# Antibody replacements at the surface of SpoVG

The antibody Fv examined here covered a patch of the bacterial septation protein SpoVG made up of strands, adjoining loops and part of a helix. All structures and effects on binding were computed rather than measured.

Target sequence: MRPKAKKQQQNQERKEVSKMFEVSRIHRIEGNDTLKAFVDIKVADCVLIKGLRVMATKDDTLFVAMPSQKAEDGKYYPTVKPLSKEANQELQDAVLAAYNE

Starting antibody: VH: QVQLVQSGAEVKKPGSSVKVSCKASGGTLRSRIIHWVRQAPGQGLEWMGEINSENGHIDYNQRFKGRVTITADESTSTAYMELSSLRSEDTAVYYCARLYNDPTAQYLDIWGQGTLVTVSS VL: DIVMTQTPLSLSVTPGQPASISCRSSQSHLDSNGDSYNHWYLQKPGQSPQLLIYEWFNRASGVPDRFSGSGSGTDFTLKISRVEAEDVGVYYCMQSGPGFSTFGQGTKLEIK

A model of the two together, with the target as the first chain:
């Protein structure tokens, strides 16, 4: 019989649960009406995505645009896509909260 | 503020052709991509094709099978749509629309006023 | 050859009540990044179409927050939380990607 000391959850000093999306860097742009910042994010502490943009609409509403590439037709297509409305909202909220700090 | 101004209404006979113009005015277009969309009386919107006048790329709706020709003249900031071998079914309002297109988004944001083309004997 | 099917084709709504319009694509059409773009337009009587919702649930500038878009894959929905008299017109869904654009057949919204 091996009455080992139970591995209790004595590591109560665990870090706070990480959010799905965390901002790792913000590069703010001054003097531009539409482009406000470049942002890099970490996804699930596993993937770094670089080159998100904080943008302003004509009504000065802020939003986050995904990285994109210009295709041969001259149109821009995103290289990163949130897979649900909820995921997109969580991403938008995380980036904009960090931008407004 | 940029506007798209189209040529006036036309009455055409079956078998002829029509060429509708769409001129950008009142500012600089950031995107040089123009779409053409038509609407028959009491019907919905039907996409005809698009042109990127900056690089010459053109896409057509295959339902028109080579009856439609889309062109652009950069010197006048004008796009054209020509529809040949007209039939009475081609009676419609023809719209041009600008694609807003930058690294963050693309969508049709500016529409012309429409051009009524009537095909009758 | 994508067909966009809207339901209902006609909608009569009491002012202040919600409205919902569905759009279904006959097949998933992928852009270069594995998805298509979905948009919603309103054509008010006697006017050219105007943008309501573009890409991934985004309201166009000046569109009230009572309008919302949702959906993924082949199924898309436009919701109006409280219909107002100015919302009368024909609503079109649109799907686009490299080399194509397709409109739904339209949903006429009227005030009851």
């Amino acid at each position: 019989m091996r009455p080992k000391a139970k591995k209790q959850q004595q590591n109560q000093e665990r870090k706070e649960v990480s959010k799905m999306f965390e901002v790792s860097r913000i590069h703010r742009i001054e003097g531009n009406d539409t482009l406000k910042a470049f942002v890099d994010i970490k996804v699930a502490d596993c993937v770094l995505i670089k080159g998100l943009r904080v943008m302003a609409t004509k009504d000065d509403t802020l939003f986050v645009a995904m990285p994109s590439q210009k295709a041969e037709d001259g149109k821009y297509y995103p290289t990163v896509k949130p897979l649900s409305k909820e995921a997109n909202q969580e991403l938008q909220d995380a980036v904009l909260a960090a931008y407004n700090e | 503020q940029v506007q798209l101004v189209q040529s006036g209404a036309e009455v055409k006979k079956p078998g002829s052709s029509v060429k509708v113009s769409c001129k950008a005015s009142g500012g600089t277009l950031r995107s040089r991509i123009i779409h053409w969309v038509r609407q028959a009386p009491g019907q919905g919107l039907e996409w005809m094709g698009e042109i990127n006048s900056e690089n010459g790329h053109i896409d057509y709706n295959q339902r028109f099978k080579g009856r439609v020709t889309i062109t652009a003249d950069e010197s006048t900031s004008t796009a054209y749509m020509e529809l040949s071998s007209l039939r009475s079914e081609d009676t419609a309002v023809y719209y041009c629309a600008r694609l807003y297109n930058d690294p963050t988004a693309q969508y049709l944001d500016i529409w012309g006023q429409g051009t009524l083309v009537t095909v009758s004997s | 050859d994508i067909v966009m099917t809207q339901t209902p084709l006609s909608l009569s709504v009491t002012p202040g009540q919600p409205a919902s319009i569905s759009c279904r694509s006959s097949q998933s059409h992928l852009d270069s990044n594995g998805d298509s773009y979905n948009h919603w337009y309103l054509q008010k009587p006697g006017q050219s179409p105007q943008l309501l919702i573009y890409e991934w649930f985004n309201r166009a500038s000046g569109v009230p927050d009572r309008f919302s878009g949702s959906g993924s894959g082949t199924d898309f929905t436009l919701k109006i939380s409280r219909v107002e008299a100015e919302d009368v017109g024909v609503y079109y869904c649109m799907q686009s990607g490299p080399g194509f654009s397709t409109f739904g057949q339209g949903t006429k919204l009227e005030i009851k």

Numbering runs sequentially along each chain, not by an antibody scheme. Each candidate was built from and compared with the reference, the best design up to that point.

## 1. Heavy-chain position 103

The first candidate changed heavy-chain proline 103 to threonine in CDR-H3. The proline lay against target Tyr76, its backbone hydrogen-bonded to target Ser68. In the prediction, the replacement left the antibody binding more tightly, and it was retained. Thr103 still touched Tyr76 and bonded to target Arg53 through both backbone and hydroxyl, chemistry that proline lacks and that probably explained the gain.

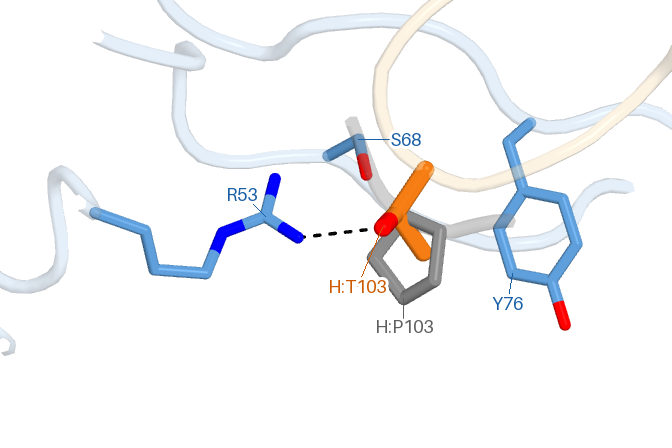
Heavy-chain proline 103 (gray) to threonine (orange), with target Arg53, Ser68 and Tyr76 (blue). Here and below, any dashes link polar atoms that lie close in one sampled model; the text goes by what most predictions agree on, which may be fewer bonds.

## 2. Light-chain position 57

Light-chain phenylalanine 57 to tryptophan enlarged a CDR-L2 ring resting on Lys85 and Asn88 of the target helix. The variant showed better predicted binding and became the reference. Trp57 also reached target Ser84, suggesting that the broader ring covered this surface more fully.

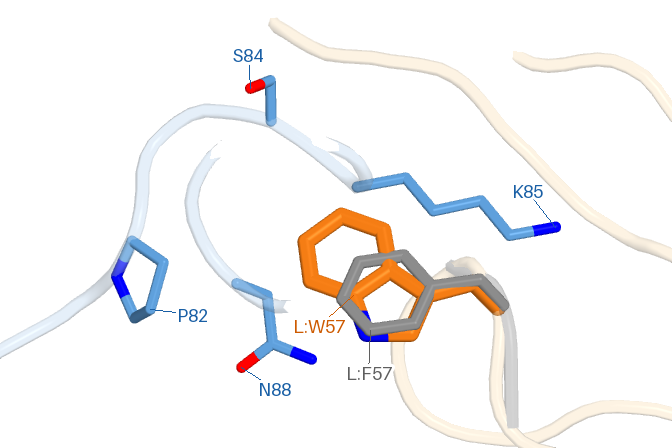
Light-chain phenylalanine 57 to tryptophan, with target Pro82, Ser84, Lys85 and Asn88.

## 3. Light-chain position 36

Light-chain serine 36 to threonine altered a CDR-L1 residue whose backbone bonded to target Lys81. The modelled interaction matched that of the reference, so serine stayed. The bond persisted, presumably because it did not involve the side chain.

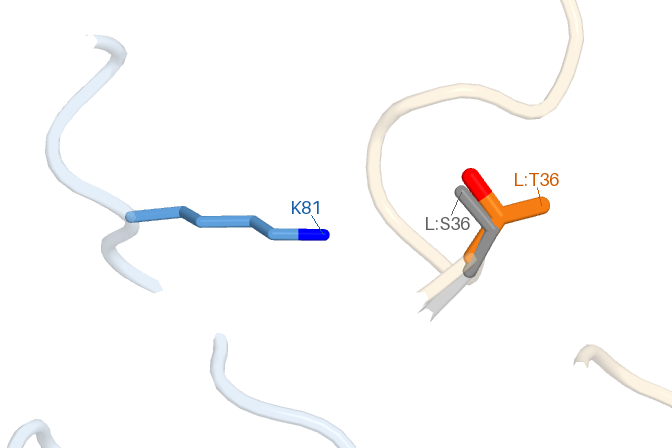
Light-chain serine 36 to threonine, with target Lys81.

## 4. Heavy-chain position 99

Heavy-chain leucine 99 to tyrosine replaced a CDR-H3 side chain lying against target Lys75. The antibody was predicted to bind about as tightly, and leucine was kept. Tyr99 made the same contact, while gains and losses elsewhere apparently cancelled.

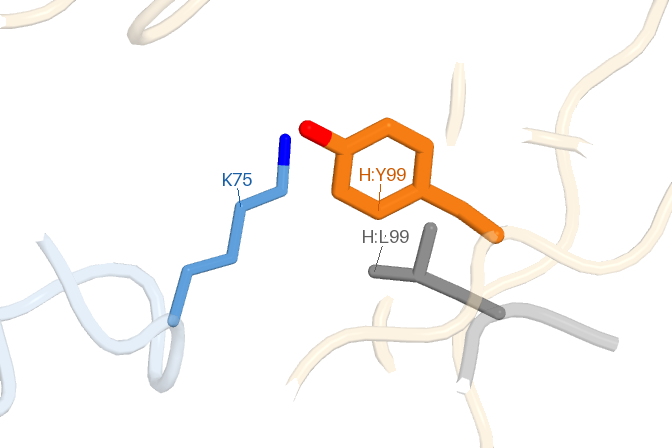
Heavy-chain leucine 99 to tyrosine, with target Lys75.

## 5. Heavy-chain positions 52 and 103, light-chain position 34

This candidate combined heavy-chain asparagine 52 to aspartate, heavy-chain threonine 103 to isoleucine and light-chain glycine 34 to lysine. The old residues hydrogen-bonded to target Asp73, Arg53 and Lys81, respectively. The variant showed poorer predicted binding and was discarded. Those bonds all disappeared, although Ile103 still leaned on Arg53. Lost polar contacts were the likely cause, but no single replacement could be blamed.

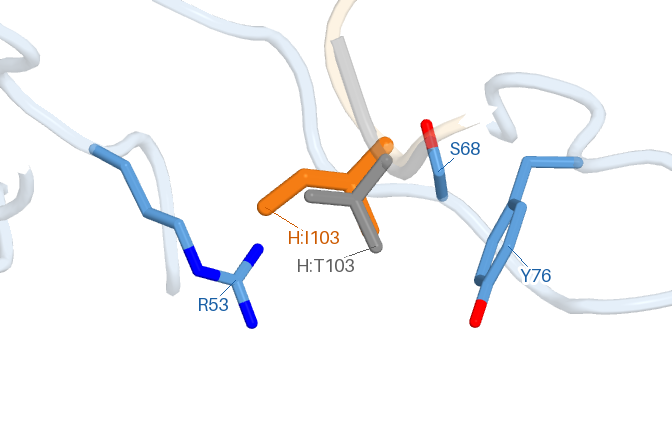
Heavy-chain threonine 103 to isoleucine, with target Arg53, Ser68 and Tyr76.

## 6. Heavy-chain position 50

Heavy-chain glutamate 50 to arginine reversed a CDR-H2 charge that formed a salt bridge with target Lys75. The computed interaction was far weaker than that of the reference, which stood. No reliable binding geometry emerged, plausibly because the lysine would now face another positive charge.

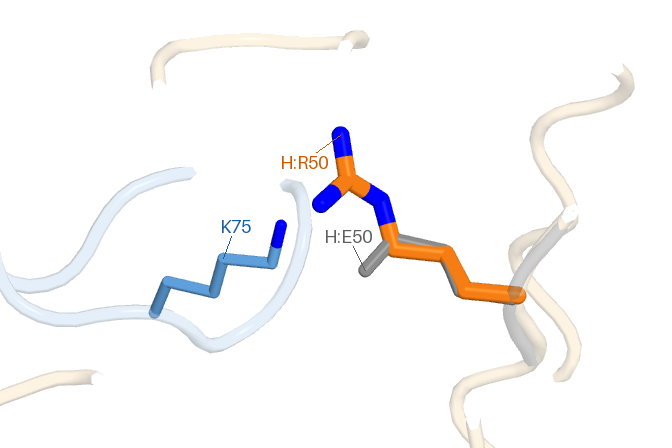
Heavy-chain glutamate 50 to arginine, superimposed on the earlier pose, with target Lys75.

## 7. Heavy-chain positions 33 and 99, light-chain position 97

Heavy-chain isoleucine 33 to valine and leucine 99 to arginine accompanied light-chain glycine 97 to asparagine. Leu99 pressed against target Lys75, which the other two only grazed. Together they were predicted to leave binding far looser, and none was kept. The complex was too uncertain to assign contacts. Repulsion between Arg99 and Lys75 was one possible cause, since uncharged tyrosine had been tolerated there.

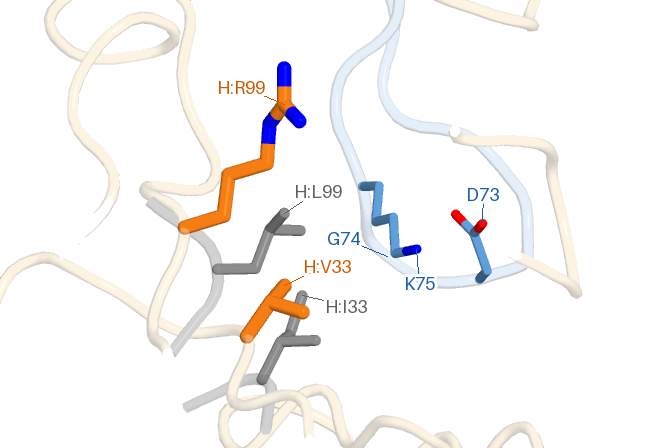
Heavy-chain isoleucine 33 to valine and leucine 99 to arginine, with target Asp73, Gly74 and Lys75.

## 8. Heavy-chain position 104

Heavy-chain threonine 104 to aspartate altered a CDR-H3 residue seated on target Met55, Phe63 and Ala65. The variant showed poorer modelled binding and was set aside. Asp104 touched only Phe63, and this nonpolar strand surface probably offered little to compensate for stripping water from a carboxylate.

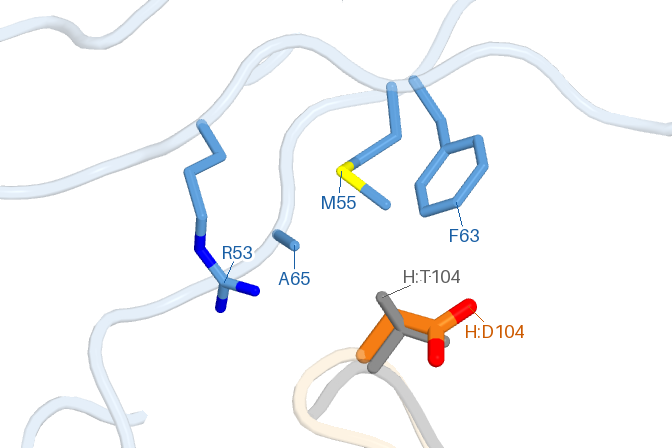
Heavy-chain threonine 104 to aspartate, with target Arg53, Met55, Phe63 and Ala65.

## 9. Heavy-chain position 33

Heavy-chain isoleucine 33 to aspartate changed a CDR-H1 residue that skimmed target Asp73, Gly74 and Lys75. Carrying it, the antibody formed a weaker predicted interaction, so isoleucine remained. Asp33 gained a salt bridge to Lys75, but heavy-chain Asn52, Asn55 and Asn101 lost bonds to the target backbone from Glu72 to Gly74. That network was apparently worth more than the added charge pair.

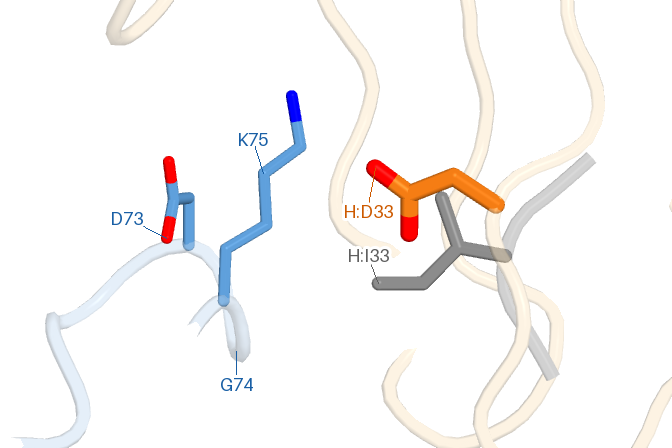
Heavy-chain isoleucine 33 to aspartate, with target Asp73, Gly74 and Lys75.

## 10. Light-chain positions 29 and 59

Light-chain histidine 29 to proline in CDR-L1 was paired with arginine 59 to glutamine in CDR-L2. Neither old residue touched the target consistently. The pair was predicted to tighten binding and entered the reference. Pro29 only brushed target Lys81 and Gln59 made no lasting contact, but light-chain Leu30 now met target Leu83. A reshaped CDR-L1 may have helped, although the two replacements were not separated.

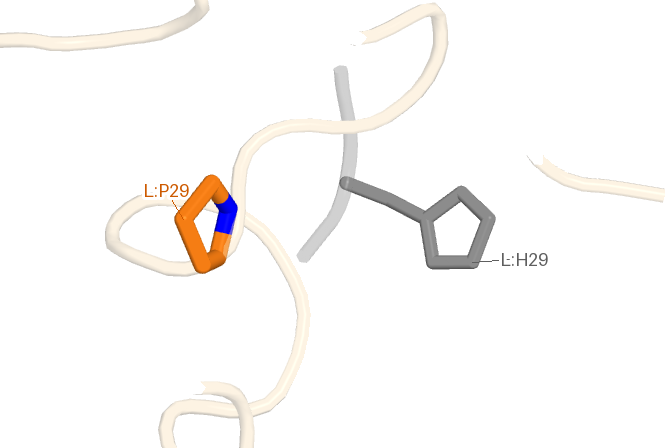
Light-chain histidine 29 to proline, with the old antibody superimposed on the new pose.

## 11. Heavy-chain position 104, light-chain position 35

Heavy-chain threonine 104 to isoleucine came with light-chain aspartate 35 to serine. Thr104 contacted target Phe63 and Ala65, and Asp35 target Tyr77. The variant showed poorer computed binding and was dropped. Ser35 kept its contact, whereas Ile104, like aspartate earlier, lost Ala65. Fit may therefore have mattered more than hydrophobicity, though the serine could also have contributed.

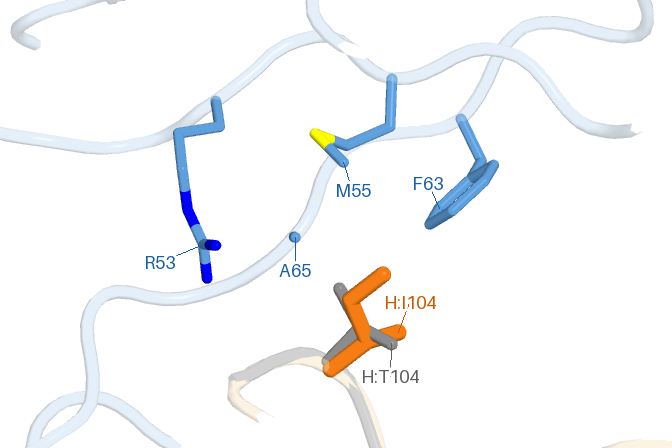
Heavy-chain threonine 104 to isoleucine, with target Arg53, Met55, Phe63 and Ala65.

## 12. Light-chain position 97

Light-chain glycine 97 to leucine added a side chain where CDR-L3 lightly touched target Lys75 and Tyr77. The predicted interaction roughly matched that of the reference, and glycine stayed. Leu97 merely grazed Lys75, so its bulk seemingly added little packing.

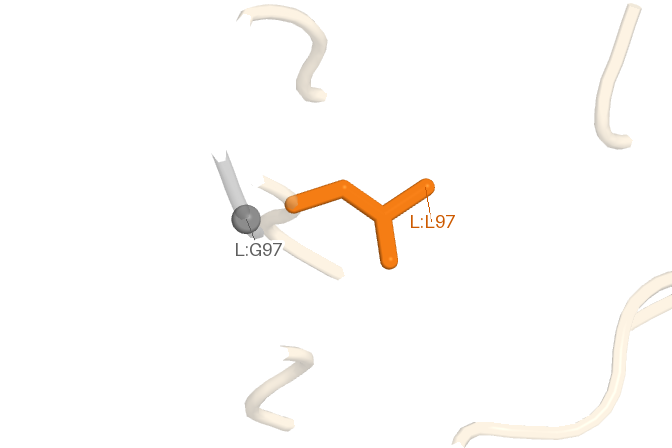
Light-chain glycine 97 to leucine in close-up.

## 13. Heavy-chain positions 52 and 99

Heavy-chain asparagine 52 to proline was combined with leucine 99 to tyrosine. Asn52 bonded to the backbone of target Asp73, and Leu99 adjoined target Lys75. The pair left the modelled antibody binding far less tightly and was rejected. Tyr99 still met Lys75, but Pro52 had no stable target contact. Because tyrosine alone had been neutral, the proline, which cannot donate a hydrogen bond, was the likelier cause.

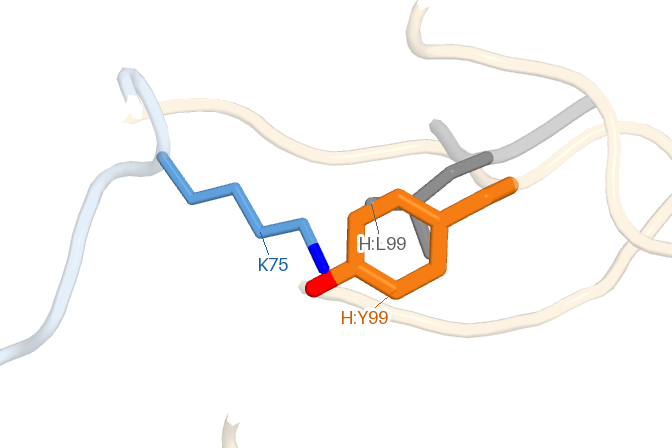
Heavy-chain leucine 99 to tyrosine, with target Lys75.

## 14. Light-chain positions 37, 96 and 101

The light chain received tyrosine 37 to asparagine, serine 96 to aspartate and serine 101 to threonine. Tyr37, in CDR-L1, rested on target Tyr77 and Pro78, while the CDR-L3 serines had no regular target partner. The variant showed better predicted binding, and all three were adopted. Asn37 exchanged the ring's packing for a hydrogen bond to target Lys81. This may have helped, but indirect effects of Asp96 and Thr101, still without persistent contacts, could not be excluded.

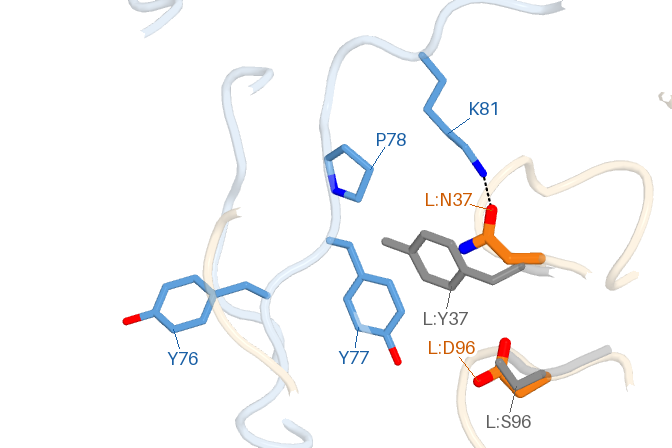
Light-chain tyrosine 37 to asparagine and serine 96 to aspartate, with target Tyr76, Tyr77, Pro78 and Lys81.

## 15. Heavy-chain positions 101 and 103, light-chain position 37

Heavy-chain asparagine 101 to aspartate and threonine 103 to glutamine joined light-chain asparagine 37 to aspartate. Asn101 engaged target Lys75 and Tyr76, Thr103 target Arg53 and Tyr76, and Asn37 target Lys81. The computed interaction was weaker than that of the reference, which was kept. Asp37 formed a salt bridge with Lys81, but Asp101 lost its packing and Gln103 lacked the side-chain bond to Arg53. Together, these losses may have outweighed the bridge.

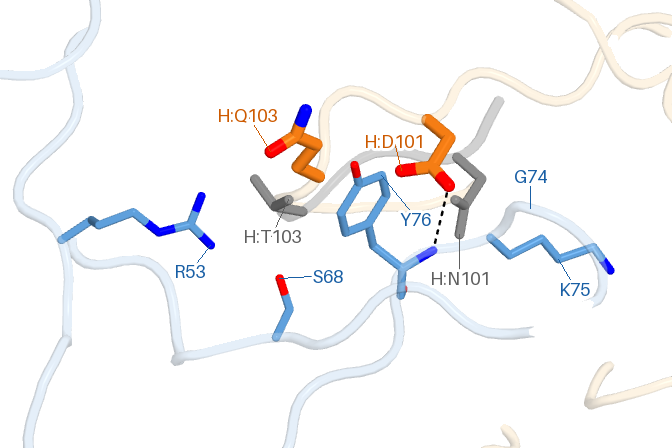
Heavy-chain threonine 103 to glutamine and asparagine 101 to aspartate, with target Arg53, Ser68, Gly74, Lys75 and Tyr76.

## 16. Heavy-chain position 101

Heavy-chain asparagine 101 to glycine removed a CDR-H3 side chain that lay against target Lys75 and Tyr76 and bonded to the latter's backbone. The antibody was expected to bind less tightly, so asparagine remained. Gly101 made no sustained contact, and new contacts from heavy-chain Gln106 to the same residues apparently failed to compensate.

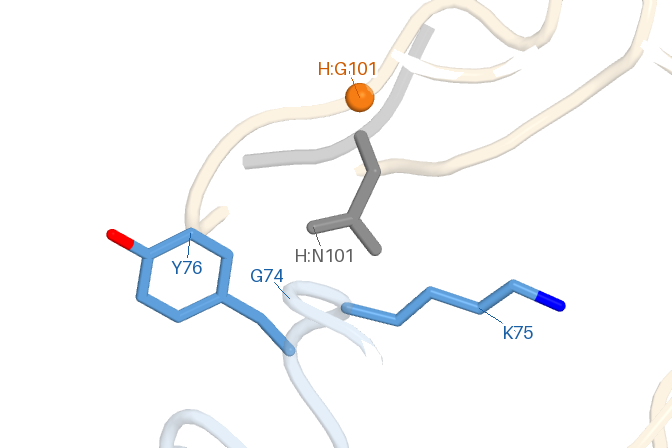
Heavy-chain asparagine 101 to glycine, with target Gly74, Lys75 and Tyr76.

## What the predictions favored

Candidate 14 was the best design, with a confidently modelled interface and far better predicted binding than the starting antibody. It had acquired heavy-chain Thr103 and light-chain Pro29, Asn37, Trp57, Gln59, Asp96 and Thr101.

Final antibody: VH: QVQLVQSGAEVKKPGSSVKVSCKASGGTLRSRIIHWVRQAPGQGLEWMGEINSENGHIDYNQRFKGRVTITADESTSTAYMELSSLRSEDTAVYYCARLYNDTTAQYLDIWGQGTLVTVSS VL: DIVMTQTPLSLSVTPGQPASISCRSSQSPLDSNGDSNNHWYLQKPGQSPQLLIYEWWNQASGVPDRFSGSGSGTDFTLKISRVEAEDVGVYYCMQDGPGFTTFGQGTKLEIK

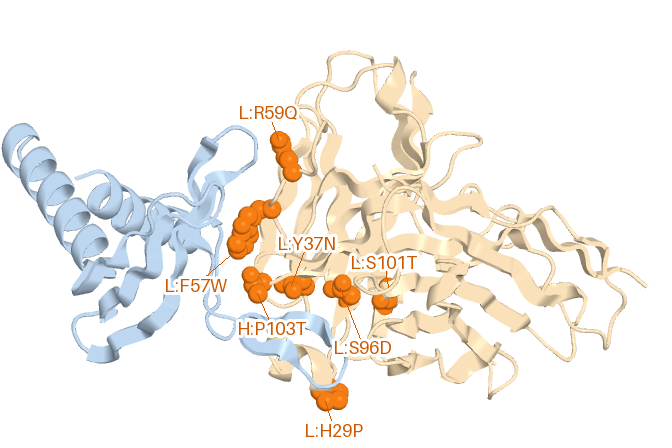
The final complex, with the target pale blue, the antibody pale orange and side chains differing from the start as orange spheres.

Around target Lys75, the predictions favored an acidic partner at heavy-chain 50 and uncharged packing at 33 and 99, with heavy-chain asparagines 52, 55 and 101 bonding to the nearby target backbone. In CDR-H3 they favored a hydroxyl at 103 for target Arg53 and a compact threonine at 104 beside target Phe63. In the light chain they favored a large aromatic at 57 against the helix and, less certainly, CDR-L1 hydrogen bonds to target Lys81. They argued against positive charge near Lys75, proline at heavy-chain 52, a carboxylate on the nonpolar strand patch, and salt bridges gained at the expense of existing hydrogen bonds.